Scientist: The target is the tRNA intron endonuclease catalytic domain-containing protein from Ignisphaera aggregans.
Target sequence: MSNAIVKYINGKAYAIHVPQSIIEKYGLIEGKEVPLPILFHLVYTCKAELYNEKGDRMSFEDLVKSVEDADIFSAFVVLHDLTKRGKKVSIGENNNELLLIDEKTKVYVLDEDSYISAEDLYMLVDKAIKQENRLIIAVVDVNGEITYYEVNKMDFPKIERR
Starting binder, a 74-residue minibinder: MSEDDIRFLGADDEPVDEVQLPASSDEIIIVRIRPNGGVDVWYLKKPVSLVRREGVVAESVKDFVDMLARGEVQ

Modelled complex:
């Protein structure tokens, strides 16, 4: 089985070659940008070869040092865990929004130290319900511990009046 | 037009504008009170899954990822 080949230019990763199994598992497209949380996982698990602009091989440690966006690290931690559980995982509109391929499930990643506005949380929940997506919120602490919450709408029994 | 009076109720039933979701909470209840007095209720029930990492002491998620890179955690 061949590895993916990825080029890292100006803080962005581009797929040069992607084996079919990796395409199917992560929703990657040859010639397109590779989302950094997926790249972290592929390099960490030795399923991608990463090269800088000069053509030098980059290690996972080199990659980690090059990234400052905290959302990438938290998204990677969750994506890595989901992949270890056998899930096929892609990235949605933002790096903290994971999609379980073929499961109609969104996993929204939050750091434990972060705050979210009450309105934003409501809109996230409402959007997922309207899209008929199961919504999971993954809360990550600084030690890499993860808590997965499933969001549910409260169903009340029918109340009959006499 | 935007909602004028959307509120979450915190653990002590006071309205809040923002929340921090705890990593270990068993249950979180989200309540929206509409301007007309209607109520919507959503909840995050106790965790459906957990990842625990005994003995790990990191200063940030980045620090934890650096530990993974060095093989100090798994």
């Amino acid at each position: 089985m061949s590895n993916a080949i990825v080029k890292y230019i100006n803080g962005k990763a581009y797929a040069i070659h992607v084996p079919q199994s990796i395409i199917e598992k992560y929703g990657l497209i040859e010639g397109k940008e590779v989302p950094l949380p997926i790249l972290f996982h592929l390099v960490y698990t030795c399923k991608a070869e990463l090269y800088n602009e000069k053509g030098d091989r980059m290690s996972f440690e080199d990659l980690v040092k090059s990234v400052e966006d905290a959302d990438i690290f938290s998204a990677f931690v969750v994506l890595h865990d989901l992949t270890k559980r056998g899930k096929k995982v892609s990235i949605g509109e933002n790096n903290n929004e994971l999609l379980l391929i073929d499961e109609k499930t969104k996993v929204y990643v939050l750091d434990e130290d972060s705050y979210i506005s009450a309105e934003d949380l409501y809109m996230l929940v409402d959007k997922a319900i309207k899209q008929e997506n199961r919504l999971i919120i993954a809360v990550v602490d600084v030690n890499g511990e993860i808590t997965y919450y499933e969001v549910n709408k409260m169903d009340f029994p029918k109340i009959e009046r006499r | 037009m935007s909602e004028d009076d959307i509120r979450f109720l915190g653990a002590d039933d006071e309205p809040v504008d923002e929340v921090q979701l705890p990593a270990s909470s068993d249950e979180i209840i989200i309540v929206r009170i509409r301007p007309n007095g209607g109520v919507d209720v959503w909840y995050l029930k106790k965790p459906v899954s957990l990842v625990r990492r005994e003995g790990v002491v990191a200063e940030s998620v980045k620090d934890f990822v650096d530990m993974l890179a060095r093989g100090e955690v798994q």
Structures and outcomes alike are computed: each mutation's effect is inferred from how a structure prediction model rates the interface, not from a measurement.

Scientist: W42L and Y43T sit on the binder's strand 4, and E59S in a loop. Is the W42L/Y43T/E59S mutant predicted to be a stronger binder than the baseline, here the starting design?

Colleague: Yes, stronger, by a plain predicted margin. Trp42 packs against the target's Tyr122, Val125, Ile129 and Lys153. Leu42 gives up Ile129 but gains Leu121 and Val151, and its backbone hydrogen-bonds to Tyr122. Thr43 keeps the backbone pairing with the target's Asn152 but loses Tyr43's packing on Asn152 and Met154. Residue 59 only grazes the target's Val142 either way. Perhaps a smaller greasy side chain suits the mostly nonpolar patch under residue 42, but the three mutations come together, so none earns the credit alone. All three carry forward into the new baseline.

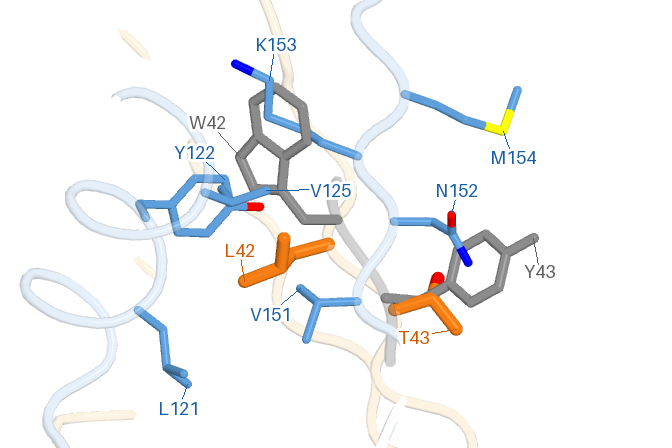
W42L and Y43T near the target's Leu121, Tyr122, Val125, Val151, Asn152, Lys153 and Met154, with old side chains gray, new ones orange and target residues blue. In every panel, a dashed line is a polar contact in that particular model; the text counts only contacts that most of the models share.

Scientist: Next, R32K on strand 3 with L42W and L44V on strand 4. Does R32K/L42W/L44V leave the binder's predicted affinity intact?

Colleague: No, predicted affinity drops, and by a lot. In the baseline, Arg32 forms a salt bridge with the target's Asp126 and packs on Tyr122. Leu42 covers Leu121, Tyr122, Val125, Val151 and Lys153, while Leu44 packs on Tyr149 and Val151. For the mutant, the model finds no bound arrangement worth trusting, so there are no new contacts to compare, and they can't say which mutation does the damage. The baseline stays.

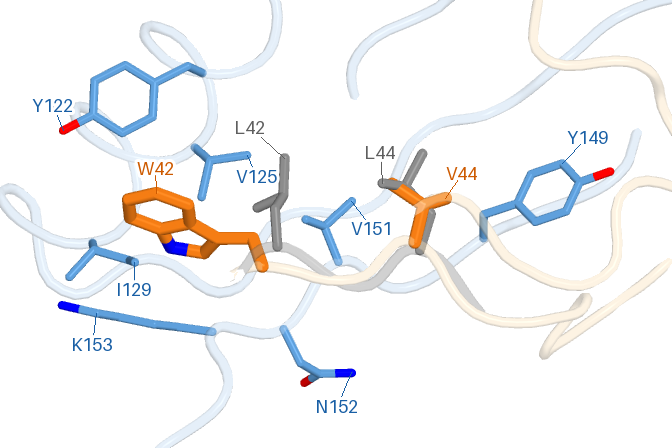
L42W and L44V near the target's Tyr122, Val125, Ile129, Tyr149, Val151, Asn152 and Lys153.

Scientist: Now V31A on strand 3 and K62R on helix 1. Judge the V31A/K62R mutant: does predicted binding to the target drop?

Colleague: No, it climbs, by a plain predicted margin. Lys62 packs on the target's Phe73. Arg62 keeps that contact, and its side chain adds hydrogen bonds to the backbones of the target's Val64 and Val67. Residue 31 makes only marginal contact with Tyr122 before and after. Elsewhere, Leu68 gains Phe76, while Leu42 loses Val151 and its backbone bond to Tyr122. Arginine's greater capacity for hydrogen bonding probably helps, though V31A isn't tested separately. Both mutations join the baseline.

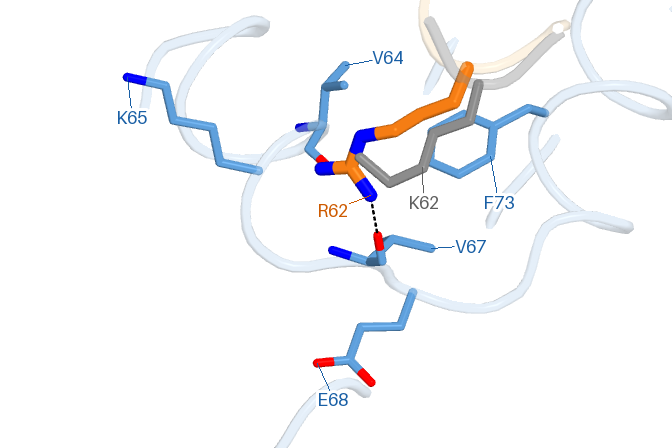
K62R near the target's Val64, Lys65, Val67, Glu68 and Phe73.

Scientist: D17E and A23L are in loops, and D40G is on strand 4. Is the D17E/A23L/D40G mutant predicted to bind more strongly than the baseline?

Colleague: No, weaker, plainly so in the predictions. Glu17 keeps its backbone pairing with the target's Ala118. Leu23 gains packing on Glu112, Val139, Asp141, Ile146 and Thr147, and its backbone bond moves from Tyr149 to Thr147. Gly40 keeps a backbone bond to Tyr122 but loses Asp40's salt bridge with the target's Lys153 and its packing there and on Tyr122. Arg34 also loses its salt bridge with Asp155. The lost charge pairing may outweigh Leu23's new contacts. The baseline is unchanged.

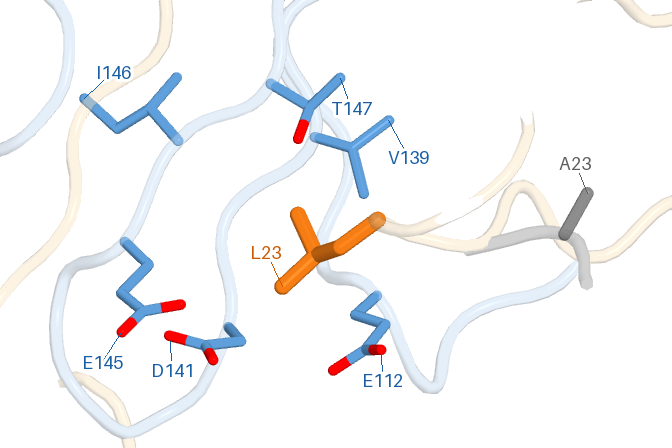
A23L near the target's Glu112, Val139, Asp141, Glu145, Ile146 and Thr147, with the old binder laid onto the new pose.

Scientist: What about L42Q on strand 4 and V65F on helix 1? Does L42Q/V65F leave predicted affinity intact?

Colleague: No, affinity drops, by a large predicted margin. Gln42 still reaches the target's Leu121, Tyr122 and Val125, and adds Val151 and a backbone bond to Tyr122, but loses Lys153. Phe65 keeps Val64, Phe73 and Phe76 but loses Phe40 and Phe60. A polar side chain at 42 or a bulkier one at 65 could each carry a cost, and this mutant can't separate them. The baseline holds.

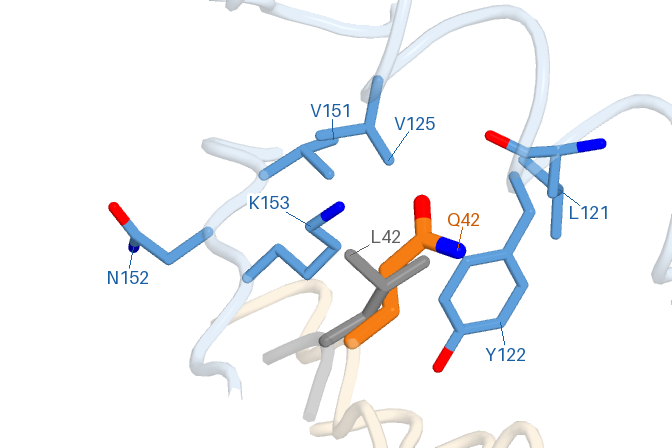
L42Q near the target's Leu121, Tyr122, Val125, Val151, Asn152 and Lys153.

Scientist: R32L is on strand 3 and R62K on helix 1. Judge the R32L/R62K mutant: does predicted binding drop?

Colleague: Yes, it drops, a long way by the model's estimate. Leu32 still packs on the target's Tyr122 and keeps its backbone bond there, but the salt bridge with Asp126 is gone. Lys62 keeps Phe73 and loses the side-chain bonds to the backbones of Val64 and Val67. Farther off, Val51 loses Ile146, and Arg53 loses a bond to Gly144. Uncharged leucine can't pair with Asp126, which is probably part of the cost. The baseline stays as it is.

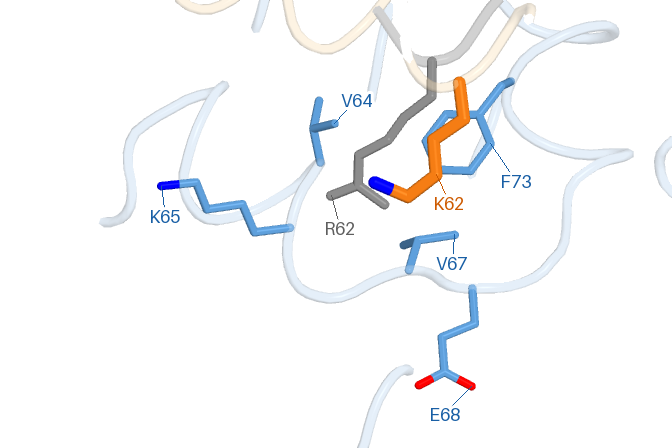
R62K near the target's Val64, Lys65, Val67, Glu68 and Phe73.

Scientist: A11P is on strand 1, K45R on strand 4 and L50D in a loop. Is the A11P/K45R/L50D mutant predicted to be stronger than the baseline?

Colleague: No, equivalent, as far as the predictions can tell. Residue 11 has no steady contact with the target in either version. Arg45 keeps the backbone pairing with the target's Glu150. Asp50 still packs on Thr147, as Leu50 does, and its side chain adds a hydrogen bond to the backbone of Tyr148. Val19 also gains Leu121, and Val51 gains Asp81. The contacts don't explain why these additions bring no predicted benefit. None of the three mutations is carried forward.

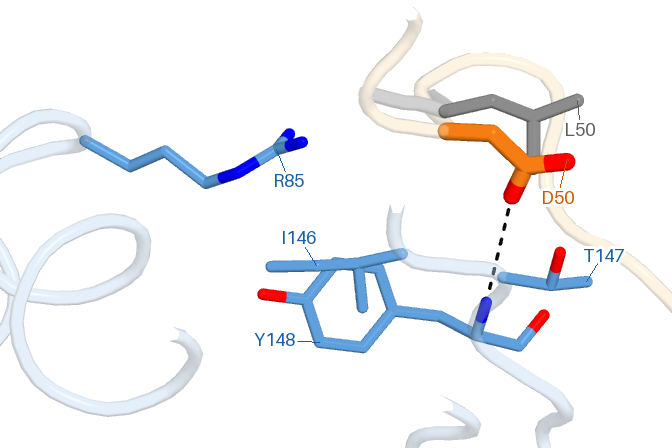
L50D near the target's Arg85, Ile146, Thr147 and Tyr148.

Scientist: Take L42W on strand 4 with R62E on helix 1. Does L42W/R62E leave predicted affinity intact?

Colleague: No, affinity drops heavily in the predictions. The baseline's Leu42 packs on the target's Leu121, Tyr122, Val125 and Lys153. Its Arg62 packs on Phe73 and bonds to the backbones of Val64 and Val67. The model can't place this mutant reliably, so its own contacts can't be read. Glutamate reverses the charge at 62 and probably can't stand in for arginine, but Trp42 arrives with it, so the blame is shared. The baseline remains.

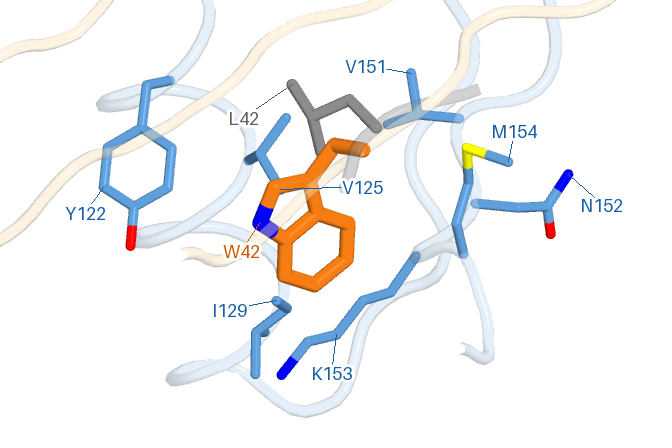
L42W near the target's Tyr122, Val125, Ile129, Val151, Asn152, Lys153 and Met154.

Scientist: E18Q and V73K are both in loops, the second close to the binder's C-terminus. Judge the E18Q/V73K mutant: does predicted binding drop?

Colleague: Yes, it drops, by a plain predicted margin. Gln18 keeps Glu18's packing on the target's Tyr115 and adds Ser117. Val73 only brushes Tyr44, and Lys73 has no steady contact. The losses lie elsewhere: Leu50 leaves Thr147, Val51 loses its backbone pairing with Ile146, and Arg53 loses its bond to the backbone of Gly144. Contacts at the two mutated positions don't account for the result. The baseline doesn't change.

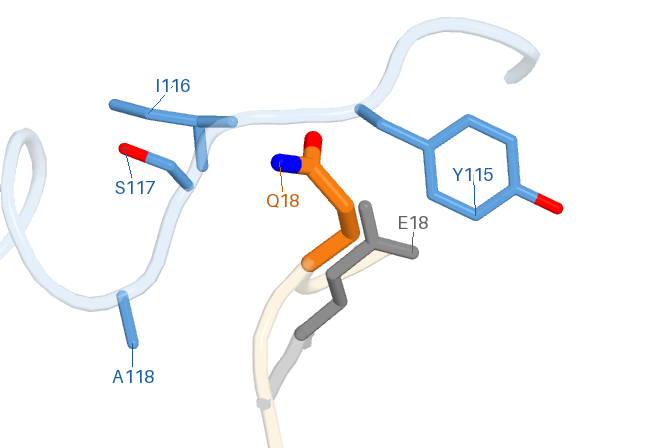
E18Q near the target's Tyr115, Ile116, Ser117 and Ala118.

Scientist: V39L is on strand 4, with V48I and S49D in the loop after it. Is V39L/V48I/S49D predicted to be a stronger binder?

Colleague: No, weaker, by a plain predicted margin. Leu39 keeps its backbone pairing with the target's Phe156 and now packs on it too. Residue 48 has no steady contact in either version. Ser49 hydrogen-bonds to Arg85; Asp49 gives that up for a salt bridge with Arg134, and lies close to the like-charged Glu103. Asp40 also loses its salt bridge with Lys153. Repulsion between Asp49 and Glu103 may contribute, but nothing isolates it. The baseline stays.

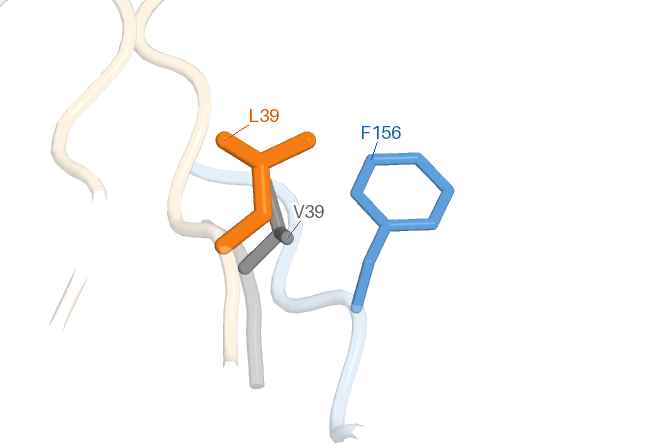
V39L near the target's Phe156.

Scientist: F8L, I30L and K45E fall on strands 1, 3 and 4. Does F8L/I30L/K45E leave predicted affinity intact?

Colleague: No, affinity drops, plainly, in the predictions. Phe8 packs on the target's Ala118, Glu119 and Tyr122, whereas Leu8 has no steady contact. Leu30 keeps Ile30's backbone bond to Tyr122 and adds packing on it. Glu45 keeps the backbone pairing with Glu150. Leu50 and Val51 lose their contacts with Thr147 and Ile146. Leucine lacks phenylalanine's broad aromatic face, a likely factor at position 8, though the three mutations come together. The baseline is kept.

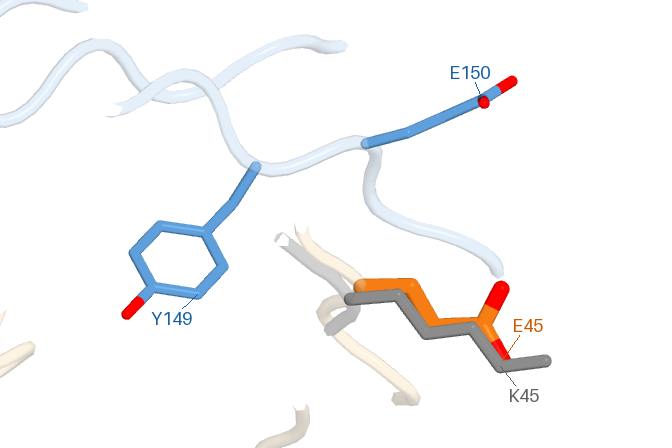
K45E near the target's Tyr149 and Glu150.

Scientist: S60A is in the loop before helix 1, and R62Y on the helix itself. Judge the S60A/R62Y mutant: does predicted binding drop?

Colleague: Yes, it drops, by a large predicted margin, and the whole binder shifts on the target. Tyr62 keeps Phe73 and adds Val77 and Gly144, but loses arginine's side-chain bonds to the backbones of Val64 and Val67. Ala60 loses a marginal contact with Val142. Val51 also loses Ile146. Aromatic packing probably doesn't make up for the lost hydrogen bonds, though S60A isn't ruled out. The baseline stands.

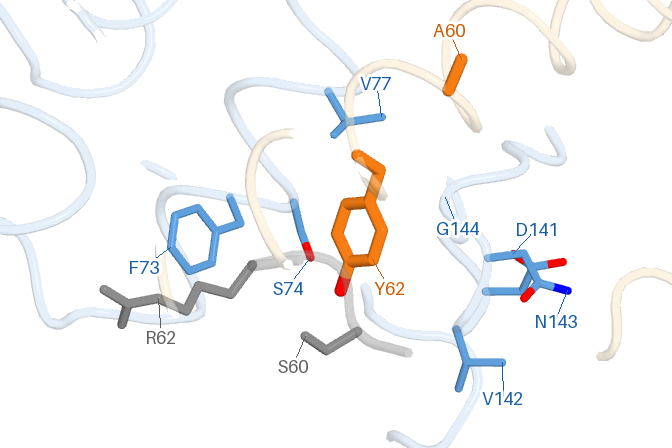
S60A and R62Y near the target's Phe73, Ser74, Val77, Asp141, Val142, Asn143 and Gly144, with the old binder laid onto the new pose.

Scientist: V48I and L50D now appear together, both in the loop after strand 4. Is the V48I/L50D mutant predicted to be stronger than the baseline?

Colleague: Yes, stronger, by a plain predicted margin. Val48 has no steady contact, while Ile48 packs on the target's Arg85 and Tyr148. Asp50 keeps the packing on Thr147, and its side chain bonds to the backbone of Tyr148. Pro22, Leu42 and Pro47 gain Thr147, Val151 and Ile136, while Lys46 loses Thr147 and Tyr149. Ile48's extra bulk may help it reach the target. Still, V48I sits in an earlier weaker mutant and L50D in an equivalent one, so the gain belongs to the pair. Both mutations are carried forward.

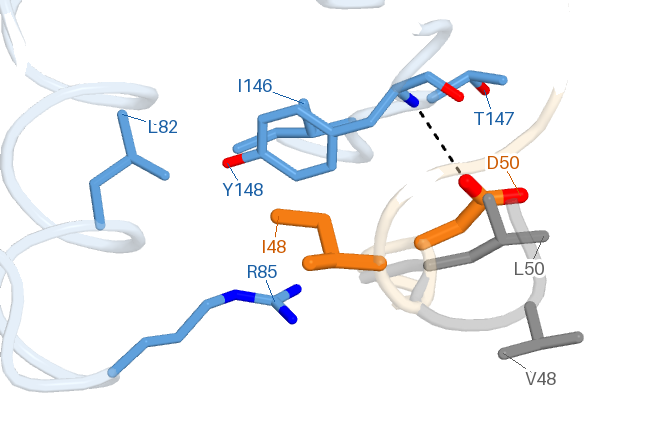
V48I and L50D near the target's Leu82, Arg85, Ile146, Thr147 and Tyr148.

Scientist: On this new baseline, R32Q is on strand 3 and V57T in a loop. Does R32Q/V57T leave predicted affinity intact?

Colleague: No, affinity drops, by a large predicted margin. Gln32 keeps the packing on the target's Tyr122 and the backbone bond to it, but loses the salt bridge with Asp126. Thr57 loses a marginal contact with Asn143. Leu42 also loses Val151. Neutral glutamine can't form an ionic pair with Asp126, which probably matters here, although V57T comes along with it. The baseline stays.

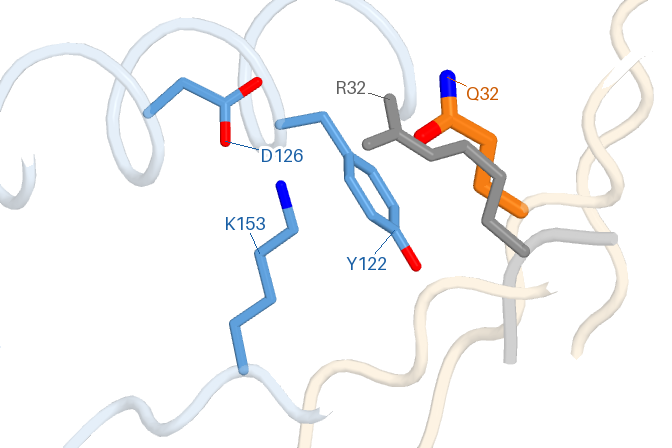
R32Q near the target's Tyr122, Asp126 and Lys153.

Scientist: F64L and V65A are neighbours on helix 1. Judge the F64L/V65A mutant: does predicted binding drop?

Colleague: Yes, it drops, and the predicted loss is large. Phe64 packs on the target's Val77, Asn143 and Gly144; Leu64 trades all three for Phe73. Val65 packs on Phe40, Phe60, Val64, Phe73 and Phe76, and Ala65 keeps only Phe73. Both replacements are smaller, so they probably leave greasy target surface poorly covered. Which one costs more is unknown. The baseline doesn't move.

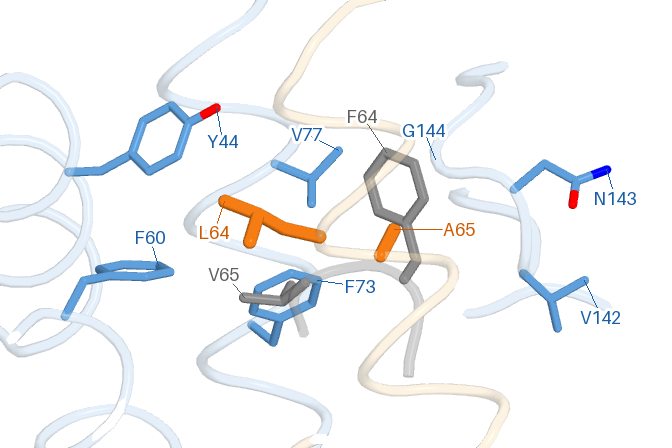
F64L and V65A near the target's Tyr44, Phe60, Phe73, Val77, Val142, Asn143 and Gly144.

Scientist: K46S is in a loop and F64I on helix 1. Is K46S/F64I predicted to be a stronger binder than the baseline?

Colleague: No, weaker, by a large predicted margin. Lys46 makes only marginal contact with the target's Thr147, Tyr148 and Tyr149, while Ser46's side chain bonds to the backbone of Tyr148. Ile64 loses Val77, Asn143 and Gly144 and packs on Phe60 and Phe73 instead. Isoleucine is smaller and not aromatic, so it probably can't cover what Phe64 covers, though K46S isn't separated out. The baseline remains.

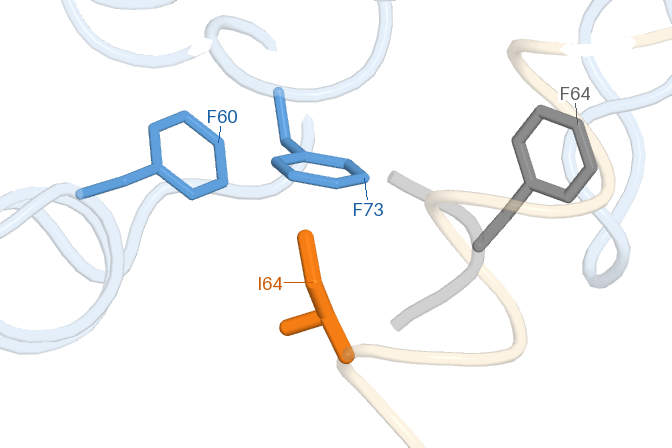
F64I near the target's Phe60 and Phe73, with the old binder laid onto the new pose.

Scientist: A58H is in the loop before helix 1, and V65M on the helix. Does A58H/V65M leave predicted affinity intact?

Colleague: No, affinity drops a long way in the predictions. Yet His58 keeps the backbone bond to the target's Asn143 and adds packing on Val142 and Asn143, and Met65 keeps all five of Val65's contacts. Pro22, Leu42 and Pro47 do lose Thr147, Val151 and Ile136. The contacts at the mutated positions don't explain so large a loss; both new side chains are bulkier, so crowding is possible. The baseline is unchanged.

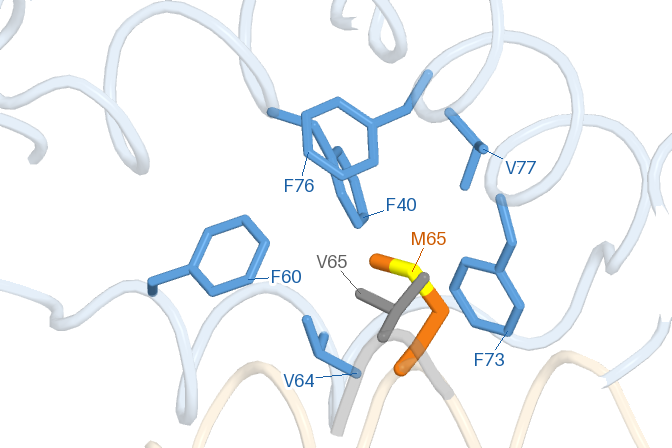
V65M near the target's Phe40, Phe60, Val64, Phe73, Phe76 and Val77.

Scientist: L44R is on strand 4 and R52L in a loop. Judge the L44R/R52L mutant: does predicted binding drop?

Colleague: Yes, it drops, by a large predicted margin. Leu44 packs on the target's Tyr149 and Val151. Arg52 forms a salt bridge with Glu145 and hydrogen-bonds to Thr147. The model has no dependable placement for the mutant, so its contacts can't be compared. Charge now replaces a greasy side chain at 44, and the reverse happens at 52; either mismatch could hurt. The baseline holds.

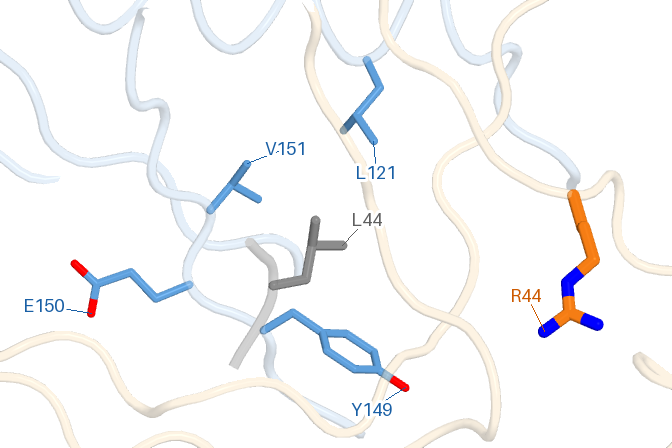
L44R near the target's Leu121, Tyr149, Glu150 and Val151, with the variant laid onto the earlier design's pose.

Scientist: V57I, A58L and S60L all fall in the loop leading into helix 1. Is V57I/A58L/S60L predicted to be stronger than the baseline?

Colleague: No, weaker, by a large predicted margin, and the binder shifts on the target. Leu58 loses the backbone bond to the target's Asn143 and packs on Phe76 and Val77 instead. Ile57 swaps a marginal contact with Asn143 for one with Lys84, and Leu60 loses its slight touch on Val142. Pro22, Ile28 and Leu42 lose contacts as well. Three larger side chains probably crowd this loop, but they can't be told apart. The baseline stays.

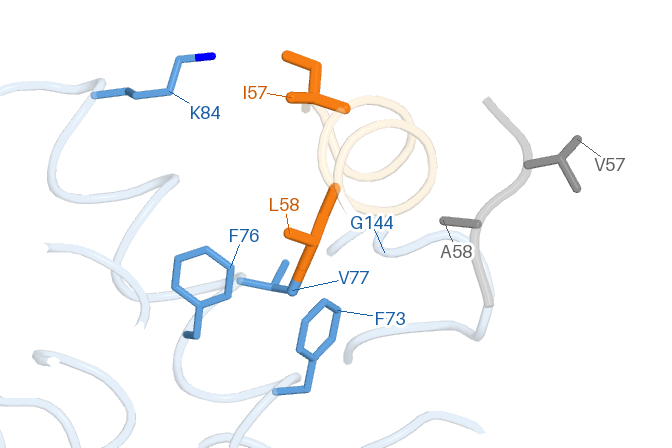
V57I and A58L near the target's Phe73, Phe76, Val77, Lys84 and Gly144, with the old binder laid onto the new pose.

Scientist: So which design is best overall?

Colleague: The baseline from V48I/L50D. It carries W42L, Y43T, E59S, V31A, K62R, V48I and L50D, and is predicted to bind far better than the starting design.
Final sequence: MSEDDIRFLGADDEPVDEVQLPASSDEIIIARIRPNGGVDVLTLKKPISDVRREGVVASSVRDFVDMLARGEVQ

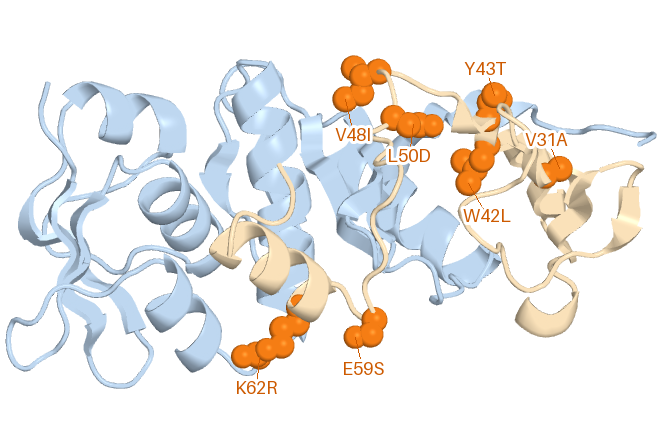
The whole final complex, with the target pale blue, the binder pale orange and the side chains that differ from the start shown as orange spheres.

Scientist: What does this target want from a binder?

Colleague: The predictions favor greasy side chains of the right size on two surfaces. On helix 1, Phe64 covers the target's Val77, Asn143 and Gly144, and Val65 sits among Phe40, Phe60, Val64, Phe73 and Phe76. Every replacement tried at either position belongs to a much weaker mutant, whether smaller or, at 65, larger. On strand 4, Leu42 and Leu44 cover a patch that includes Tyr122, Val125, Tyr149 and Val151. Glutamine or a return to tryptophan at 42, and arginine at 44, all appear in far weaker mutants.

Charge matters around that core. Arg32 faces Asp126, and lysine, leucine and glutamine there all come with large predicted losses. Arg62 bonds to the backbones of Val64 and Val67, and lysine, glutamate and tyrosine fare badly in its place. Asp40 pairs with Lys153 and Arg52 with Glu145, so keeping those charges looks sensible.

In the loop after strand 4, Ile48 with Asp50 is the favored pair, while aspartate at 49 is better avoided. Phe8 seems worth keeping, as does a small residue at 58, where histidine and leucine both accompany large losses. Most of these mutations are tested in company, so each lesson is a lead, not proof, and whether the final design really binds is unknown.